The target is a YdhG-like domain-containing protein, or possibly a single domain of it, with this sequence: MAGAQDPEAVLAAIALWPEPDRSLALRLHALVQEAAPHLTLRLWYGMPAYALKGKVVCFFQPAHRFKTRYATLGFTDQARLDQGRMWPVAFALKDLGLEEEAQVQALLRRAVG

Its binding site spans strands, loops and helices and presents both aromatic and basic side chains. The binder is a helical miniprotein of 85 residues that starts as: SADEEIERLFDSLSDKQFKIAFDTLIEFAKEKARARGYSEEEVEAIVEYIENGEGYVSSEGSFSEEELAELLRRIGRRLREAAAQ

Here is the predicted structure of the unmutated complex.
Amino acid sequence: MAGAQDPEAVLAAIALWPEPDRSLALRLHALVQEAAPHLTLRLWYGMPAYALKGKVVCFFQPAHRFKTRYATLGFTDQARLDQGRMWPVAFALKDLGLEEEAQVQALLRRAVG
Amino acid sequence: SADEEIERLFDSLSDKQFKIAFDTLIEFAKEKARARGYSEEEVEAIVEYIENGEGYVSSEGSFSEEELAELLRRIGRRLREAAAQ
Repeated sequence: MAGAQDPEAVLAAIALWPEPDRSLALRLHALVQEAAPHLTLRLWYGMPAYALKGKVVCFFQPAHRFKTRYATLGFTDQARLDQGRMWPVAFALKDLGLEEEAQVQALLRRAVG
Repeated sequence: SADEEIERLFDSLSDKQFKIAFDTLIEFAKEKARARGYSEEEVEAIVEYIENGEGYVSSEGSFSEEELAELLRRIGRRLREAAAQ
């Protein structure tokens, strides 16, 4: 698939995913566009990922592809989430309500901050 | 390199193909860990690590170029077999 680096092609692939991964990934995309608009969507080892200057900052691990109980929002060492000597970099996503969306937006703003 | 080929392969797959490729990766990782003398408890931990989305990037350093080339051949064969159905 020649479009792994093409955001429209990635979104088209996500649109074919089963629930809840499809809705979670699409909602995450909207949150990224609001909170961190300079990140660019690409595929990264089969996961939607958001990169700045070619370096992945965060990624969405769909549950259906990885046979896990929930999807994951993960951050790489390019995310500026440093706080003390230990901090979280991976979050289980089962659903995104208003509180969860606010938390994700705050994480995204910090990650690129 | 074999690392780059695996990334491109996984990025090109439909959902059905991805499941075949990922299952093949898990079986391959178990086989190699057992051959290296890991206990069944250690093998299970490796599988869980891979299944939680961290494994491919980290396990990239666990496989030689020859092992990665063999993995690519196995995945390719199984994808072709699935397409023939």

All structures and effects described here come from computation, and none from experiment.

In the starting complex, the binder's first helix lies along target residues R42 to G46, its second faces H64 to K67, and its third reaches W44, Y45 and Q61. Each design is made from, and compared with, the best one so far, called the incumbent.

The first design changes N to S at position 52, in the third helix, where the asparagine only grazes target Q61 and T68. Following this substitution, the complex is predicted to be far less stable. No reliable bound arrangement emerges, and the asparagine's faint contacts do not explain so large a loss.

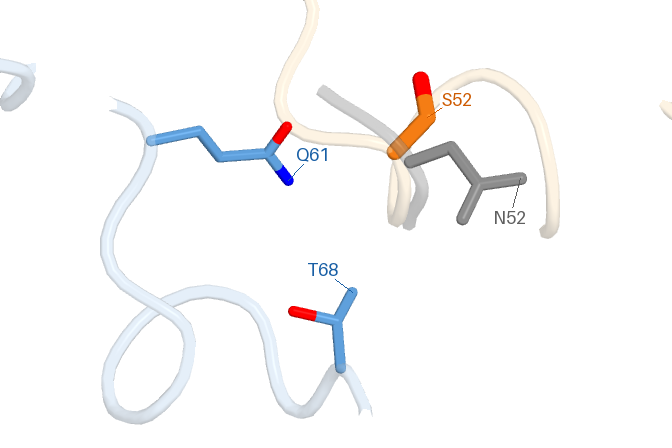
N to S at position 52, laid onto the incumbent's pose, with the old side chain gray, the new one orange and target Q61 and T68 blue. In every panel, a dashed line is a polar contact in that particular model; some don't hold up in repeat predictions, and the text doesn't count them.

In the first helix, S to M at position 12 replaces a serine that brushes target M1. Under this substitution, predicted affinity moves downward. The binder cannot be placed with confidence, so the reason remains open.

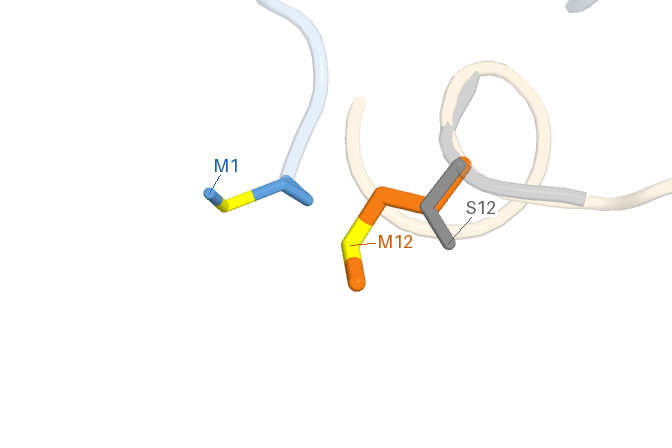
S to M at position 12, beside target M1.

The next design combines F to Y at position 18, N to H at position 52 and Y to N at position 56. Binder F18 rests against target R65 and F66, N52 lies near Q61 and T68, and Y56 leans on Y45. Computed affinity after these substitutions stands far below that of the incumbent. The binding geometry becomes uncertain. Disturbed aromatic packing is a plausible cause, but no single substitution can be blamed.

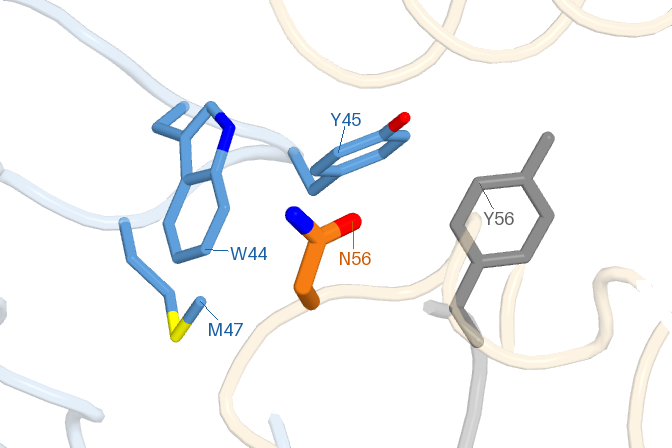
Y to N at position 56, laid onto the incumbent's pose, with target W44, Y45 and M47.

Another combination makes E to A at position 7, L to A at position 13 and F to I at position 18. Binder E7 forms a salt bridge with target R42 and touches Y45, the backbone of L13 hydrogen-bonds to target R65, and F18 covers R65 and F66. After these substitutions, the modelled affinity is far lower. Again there is no dependable pose. Alanine cannot keep the salt bridge and isoleucine lacks a flat ring, although their shares in the loss cannot be separated.

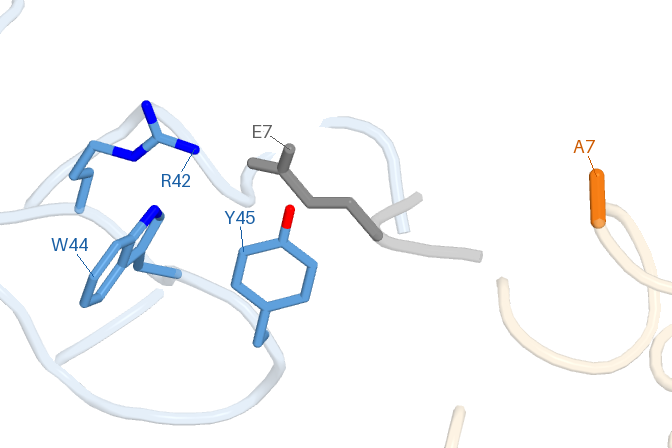
E to A at position 7, laid onto the incumbent's pose, with target R42, W44 and Y45.

E to F at position 54 replaces a third-helix glutamate that has no lasting contact with the target. The predicted effect is that binding gets much stronger, and this design becomes the incumbent. The new ring settles against target M47 and F66, while its backbone hydrogen-bonds to Q61. Elsewhere, binder D3 gains a hydrogen bond to target Y45, and binder Y56 reaches target F59 and the backbone of F75. The phenylalanine probably buries a nonpolar patch that a carboxylate, which is costly to remove from water, covers poorly.

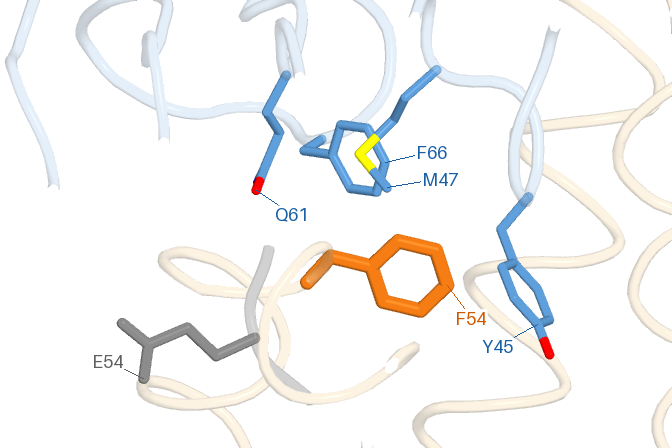
E to F at position 54, among target Y45, M47, Q61 and F66.

Next door, G to N at position 53 adds a side chain where glycine makes only glancing contact with target Q61. Following this substitution, the modelled complex is far less stable. It yields no trustworthy pose, and the contacts offer no explanation.

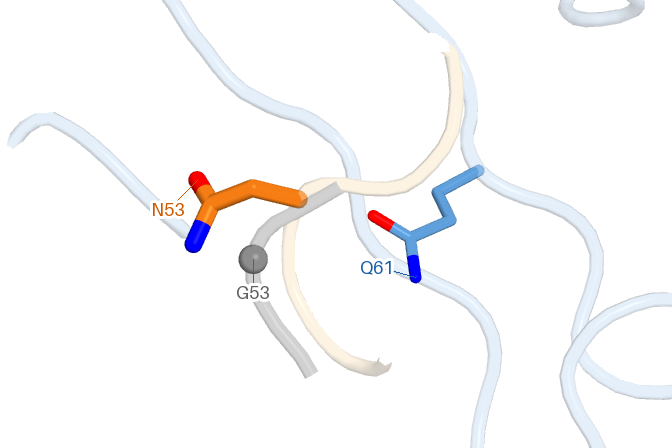
G to N at position 53, laid onto the incumbent's pose, with target Q61.

D to R at position 3 reverses the charge of a residue that hydrogen-bonds to target Y45. Under this substitution, the expected affinity moves downward. The arginine scarcely reaches the tyrosine. Aspartate can accept a hydrogen bond from a phenolic hydroxyl, whereas the arginine side chain is a donor, which may account for the difference.

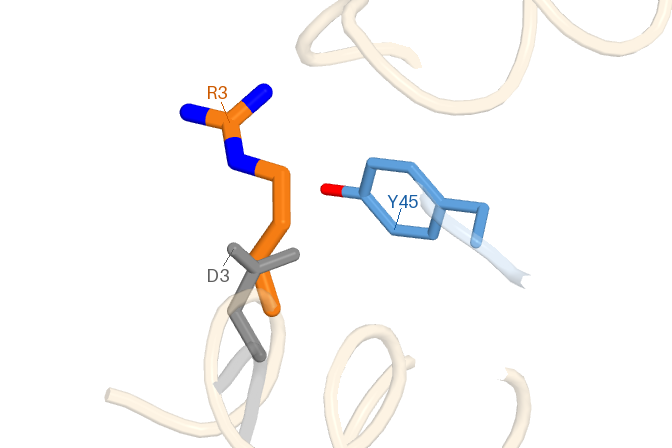
D to R at position 3, beside target Y45.

E to Y at position 7 exchanges the glutamate that pairs with target R42 and lies against Y45. Predicted affinity after the exchange stands far below that of the incumbent. The tyrosine contacts target W44 and Y45, and binder F18 gains contact with G46, but the salt bridge disappears, as does the hydrogen bond from binder D3 to Y45. Added aromatic contact apparently cannot repay these polar losses.

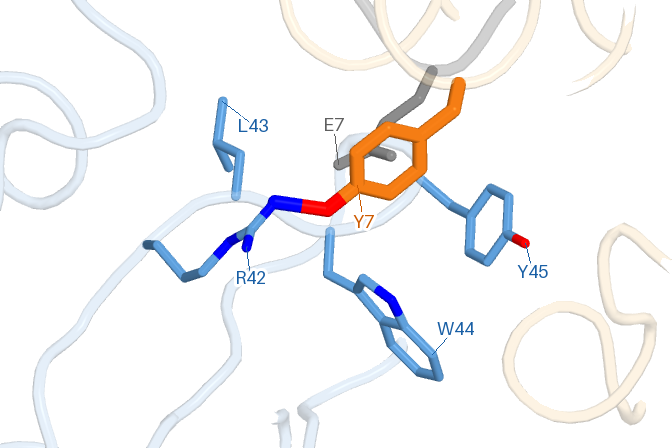
E to Y at position 7, with target R42, L43, W44 and Y45.

E to W at position 51 alters a third-helix residue that hydrogen-bonds to target Q61 through its backbone. After this substitution, the computed affinity is lower. The backbone bond survives and the indole lies against target K67, so the contacts alone do not explain the decline. A bulky ring may be awkward to accommodate here.

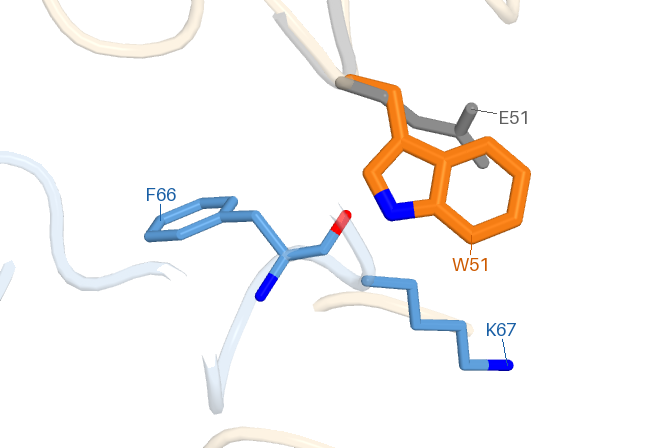
E to W at position 51, with target F66 and K67.

E to I at position 7 puts a branched hydrocarbon in place of the partner of target R42 and Y45. The expected effect is that binding gets much weaker. Isoleucine keeps the contact with Y45, but both the salt bridge and the hydrogen bond from binder D3 are lost. Since aromatic and aliphatic replacements fare alike, the carboxylate is probably what matters.

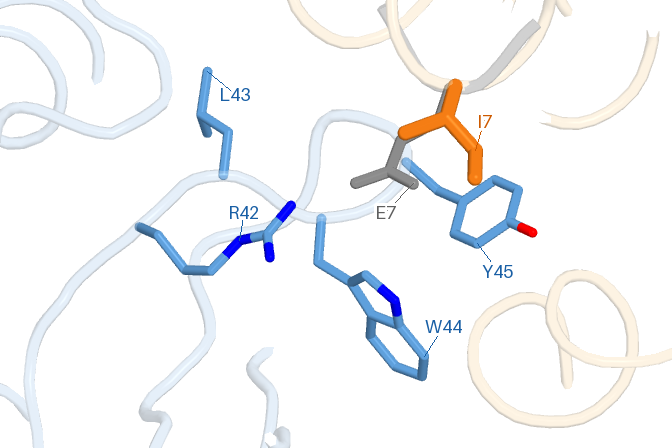
E to I at position 7, with target R42, L43, W44 and Y45.

The next design joins D to N at position 11, G to N at position 53 and S to I at position 58. Binder D11 sits against target A4 and L43 and hydrogen-bonds to the backbone of Y45 and G46. Binder G53 skims target Q61, and S58 touches Y45. Following these substitutions, the complex is predicted to be far more stable, and all three are carried forward.

Binder N11 keeps the aspartate's contacts and extends its hydrogen bonding to the backbone of target L43 and W44, plausibly because an amide can donate as well as accept. Binder I58 lies on target Y45, N53 still only skims Q61, and binder F18 and K19 gain contact with G46 and H64, respectively. The credit cannot be assigned to one substitution. Asparagine at position 53 is strongly unfavorable alone, so its effect seems to depend on the surrounding sequence.

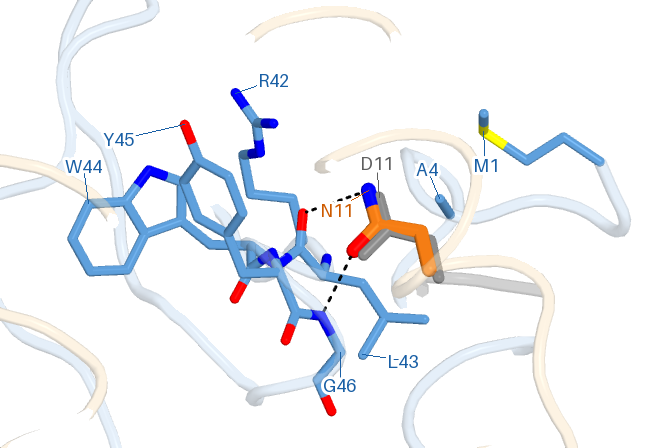
D to N at position 11, with target M1, A4 and R42 through G46.

Within the first helix, I to L at position 6, F to Y at position 10 and N to F at position 11 come together. Binder I6 and F10 both press on target Y45, while N11 bonds to the backbone from L43 to G46. Under these substitutions, modelled affinity moves sharply downward. Binder L6 and Y10 retain contact with Y45, and Y10 adds G46. Binder F11 meets target Q5, A9 and L43 but makes none of the amide's hydrogen bonds. In the second helix, packing against target H64 is lost, and binder K19 approaches the like charge of K67. The missing hydrogen bonds are a likely contributor, though their effect is not isolated.

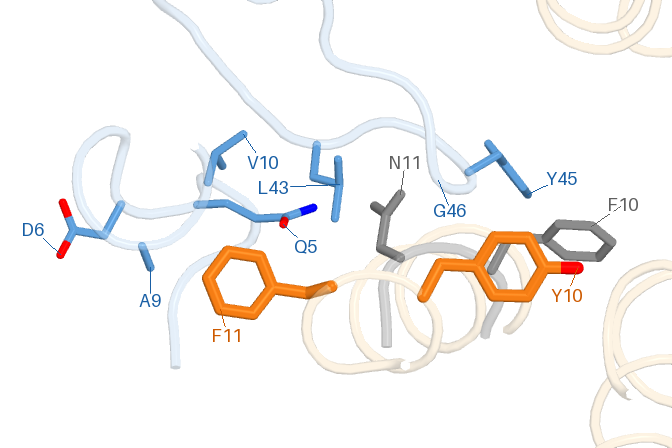
N to F at position 11 and F to Y at position 10, with target residues including Q5, A9, L43, Y45 and G46.

F to M at position 54 replaces a ring that now touches target Y45, M47 and F66, on a residue whose backbone bonds to Q61. Computed affinity after this substitution stands far below that of the incumbent. Methionine reaches Y45 and F66 but gives up M47 and the backbone bond, and among other shifts binder Y56 leaves target F59. Nonpolar character alone thus seems insufficient, and the ring's breadth and rigidity probably matter.

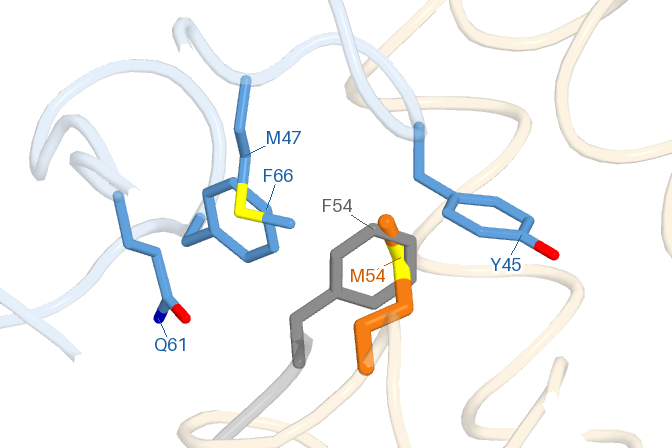
F to M at position 54, among target Y45, M47, Q61 and F66.

In the second helix, F to T at position 18 changes the residue lying across target G46, R65 and F66. After this substitution, the predicted affinity is far lower. Threonine hydrogen-bonds to R65 and still touches R65 and F66, but no longer G46. Other polar contacts appear, while binder F54 loses its backbone bond to target Q61. The new hydrogen bonds apparently do not replace the surface that a phenyl ring buries.

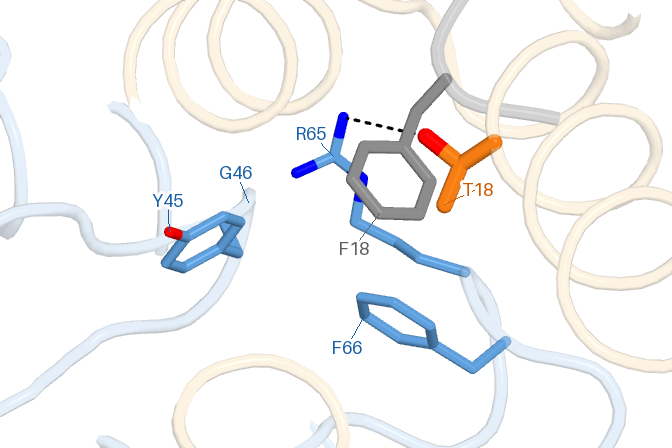
F to T at position 18, with target Y45, G46, R65 and F66.

E to S at position 51 shortens and neutralizes a residue whose backbone bonds to target Q61. The computed effect is that binding gets stronger, and this design becomes the incumbent. Serine only brushes target Q61, F66 and T68. The backbone bond to Q61 passes to binder N52 and binder S59 meets Y45, although N11 loses its bond to target L43. Because serine itself does so little, the gain may come from letting the third helix settle differently.

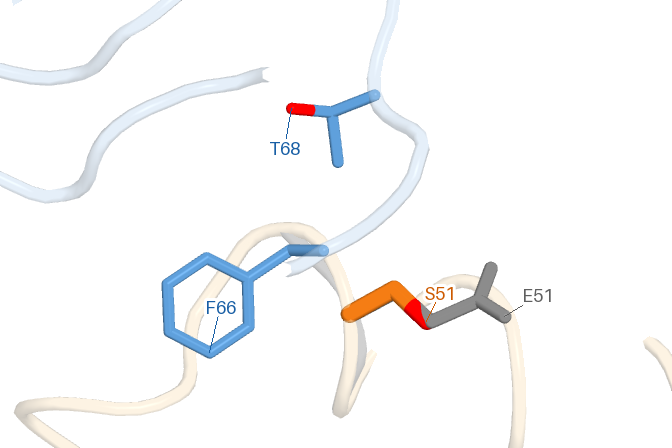
E to S at position 51, with target F66 and T68.

S to Y at position 51 then places a ring where serine lightly touches target Q61, F66 and T68. Following this substitution, the modelled complex is far less stable. The tyrosine's backbone bonds to Q61, but its ring finds no steady partner. Despite some added contact with target Y45, binder N11 loses its bond to W44, D15 its packing with H64, and F18 its contact with G46. Taken with the tryptophan result, this suggests that bulk here hinders the overall fit.

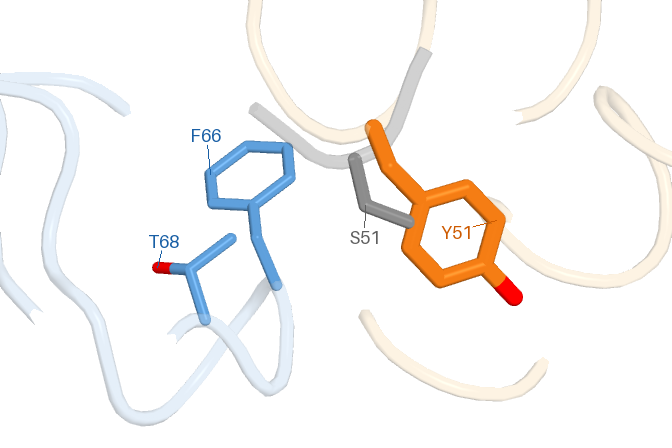
S to Y at position 51, with target F66 and T68.

N to H at position 53 exchanges a residue at the fringe of target Q61. Under this substitution, predicted affinity hardly moves, and the incumbent is retained. Histidine makes the same marginal contact, consistent with neither side chain contributing much directly.

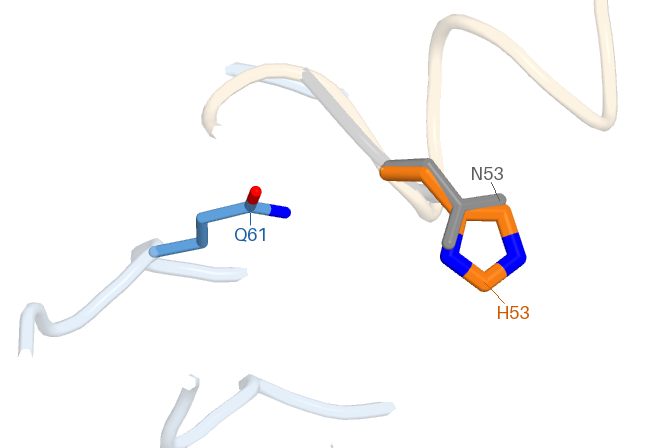
N to H at position 53, beside target Q61.

Y to V at position 56 replaces a tyrosine that now nestles against target F59, F75 and A90 and hydrogen-bonds to the backbone of F75 and V89. Expected affinity after this substitution stands far below that of the incumbent. Valine just grazes F59, and binder N11, D15 and F18 also lose contacts. It probably lacks both the reach to fill this part of the site and the hydroxyl to engage the backbone there.

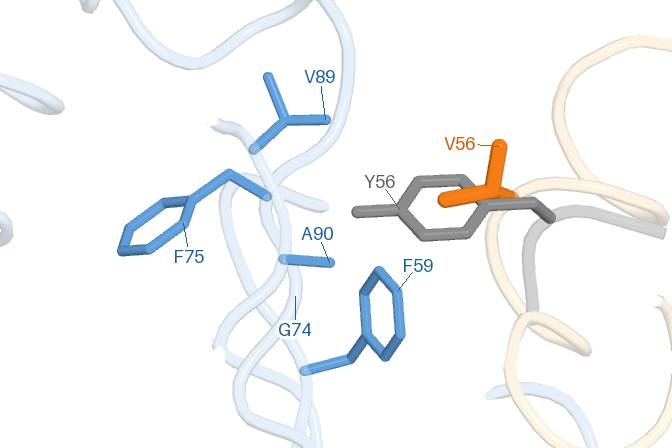
Y to V at position 56, with target F59, G74, F75, V89 and A90.

The best design overall, predicted to bind far more strongly than the start, carries D to N at position 11, E to S at position 51, G to N at position 53, E to F at position 54 and S to I at position 58. Its sequence is: SADEEIERLFNSLSDKQFKIAFDTLIEFAKEKARARGYSEEEVEAIVEYISNNFGYVISEGSFSEEELAELLRRIGRRLREAAAQ

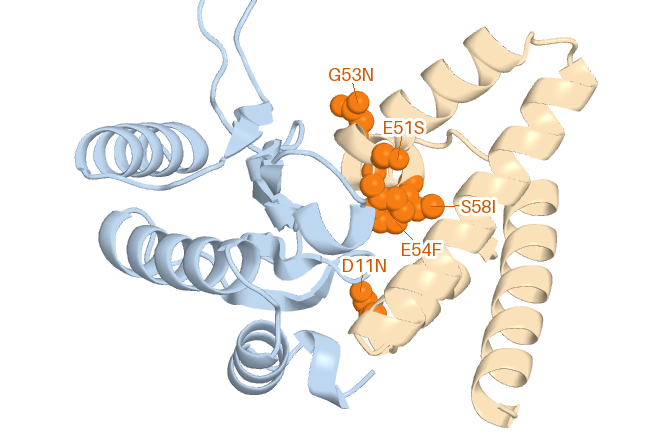
The whole final complex, with the target pale blue, the binder pale orange and the side chains that differ from the start as orange spheres.

Against this target, the predictions favor aromatic packing combined with well-placed polar groups. In the binder's first helix, they favor glutamate at position 7 to pair with target R42 and aspartate at position 3 to bond to Y45. Asparagine at position 11 suits the target backbone from W44 to G46, and nonpolar residues at positions 6, 10 and 58 surround Y45, although these positions are tested only in combinations. In the other helices, the predictions favor phenylalanine at position 18 against target R65 and F66, phenylalanine at position 54 against M47 and F66, and tyrosine at position 56 against F59, F75 and A90. Binder D15 and D23 pair with target R65 and K67, but their importance is untested.

The predictions also prefer a small serine at position 51, with the nearby binder backbone bonding to target Q61, and asparagine over serine at position 52. Position 53 accepts asparagine or histidine in the final setting, but that tolerance should not be assumed in other backgrounds. They disfavor large rings at position 51, removal of the acids at positions 3 and 7, and smaller, nonaromatic side chains at positions 18, 54 and 56, even where the replacement brings new contacts of its own.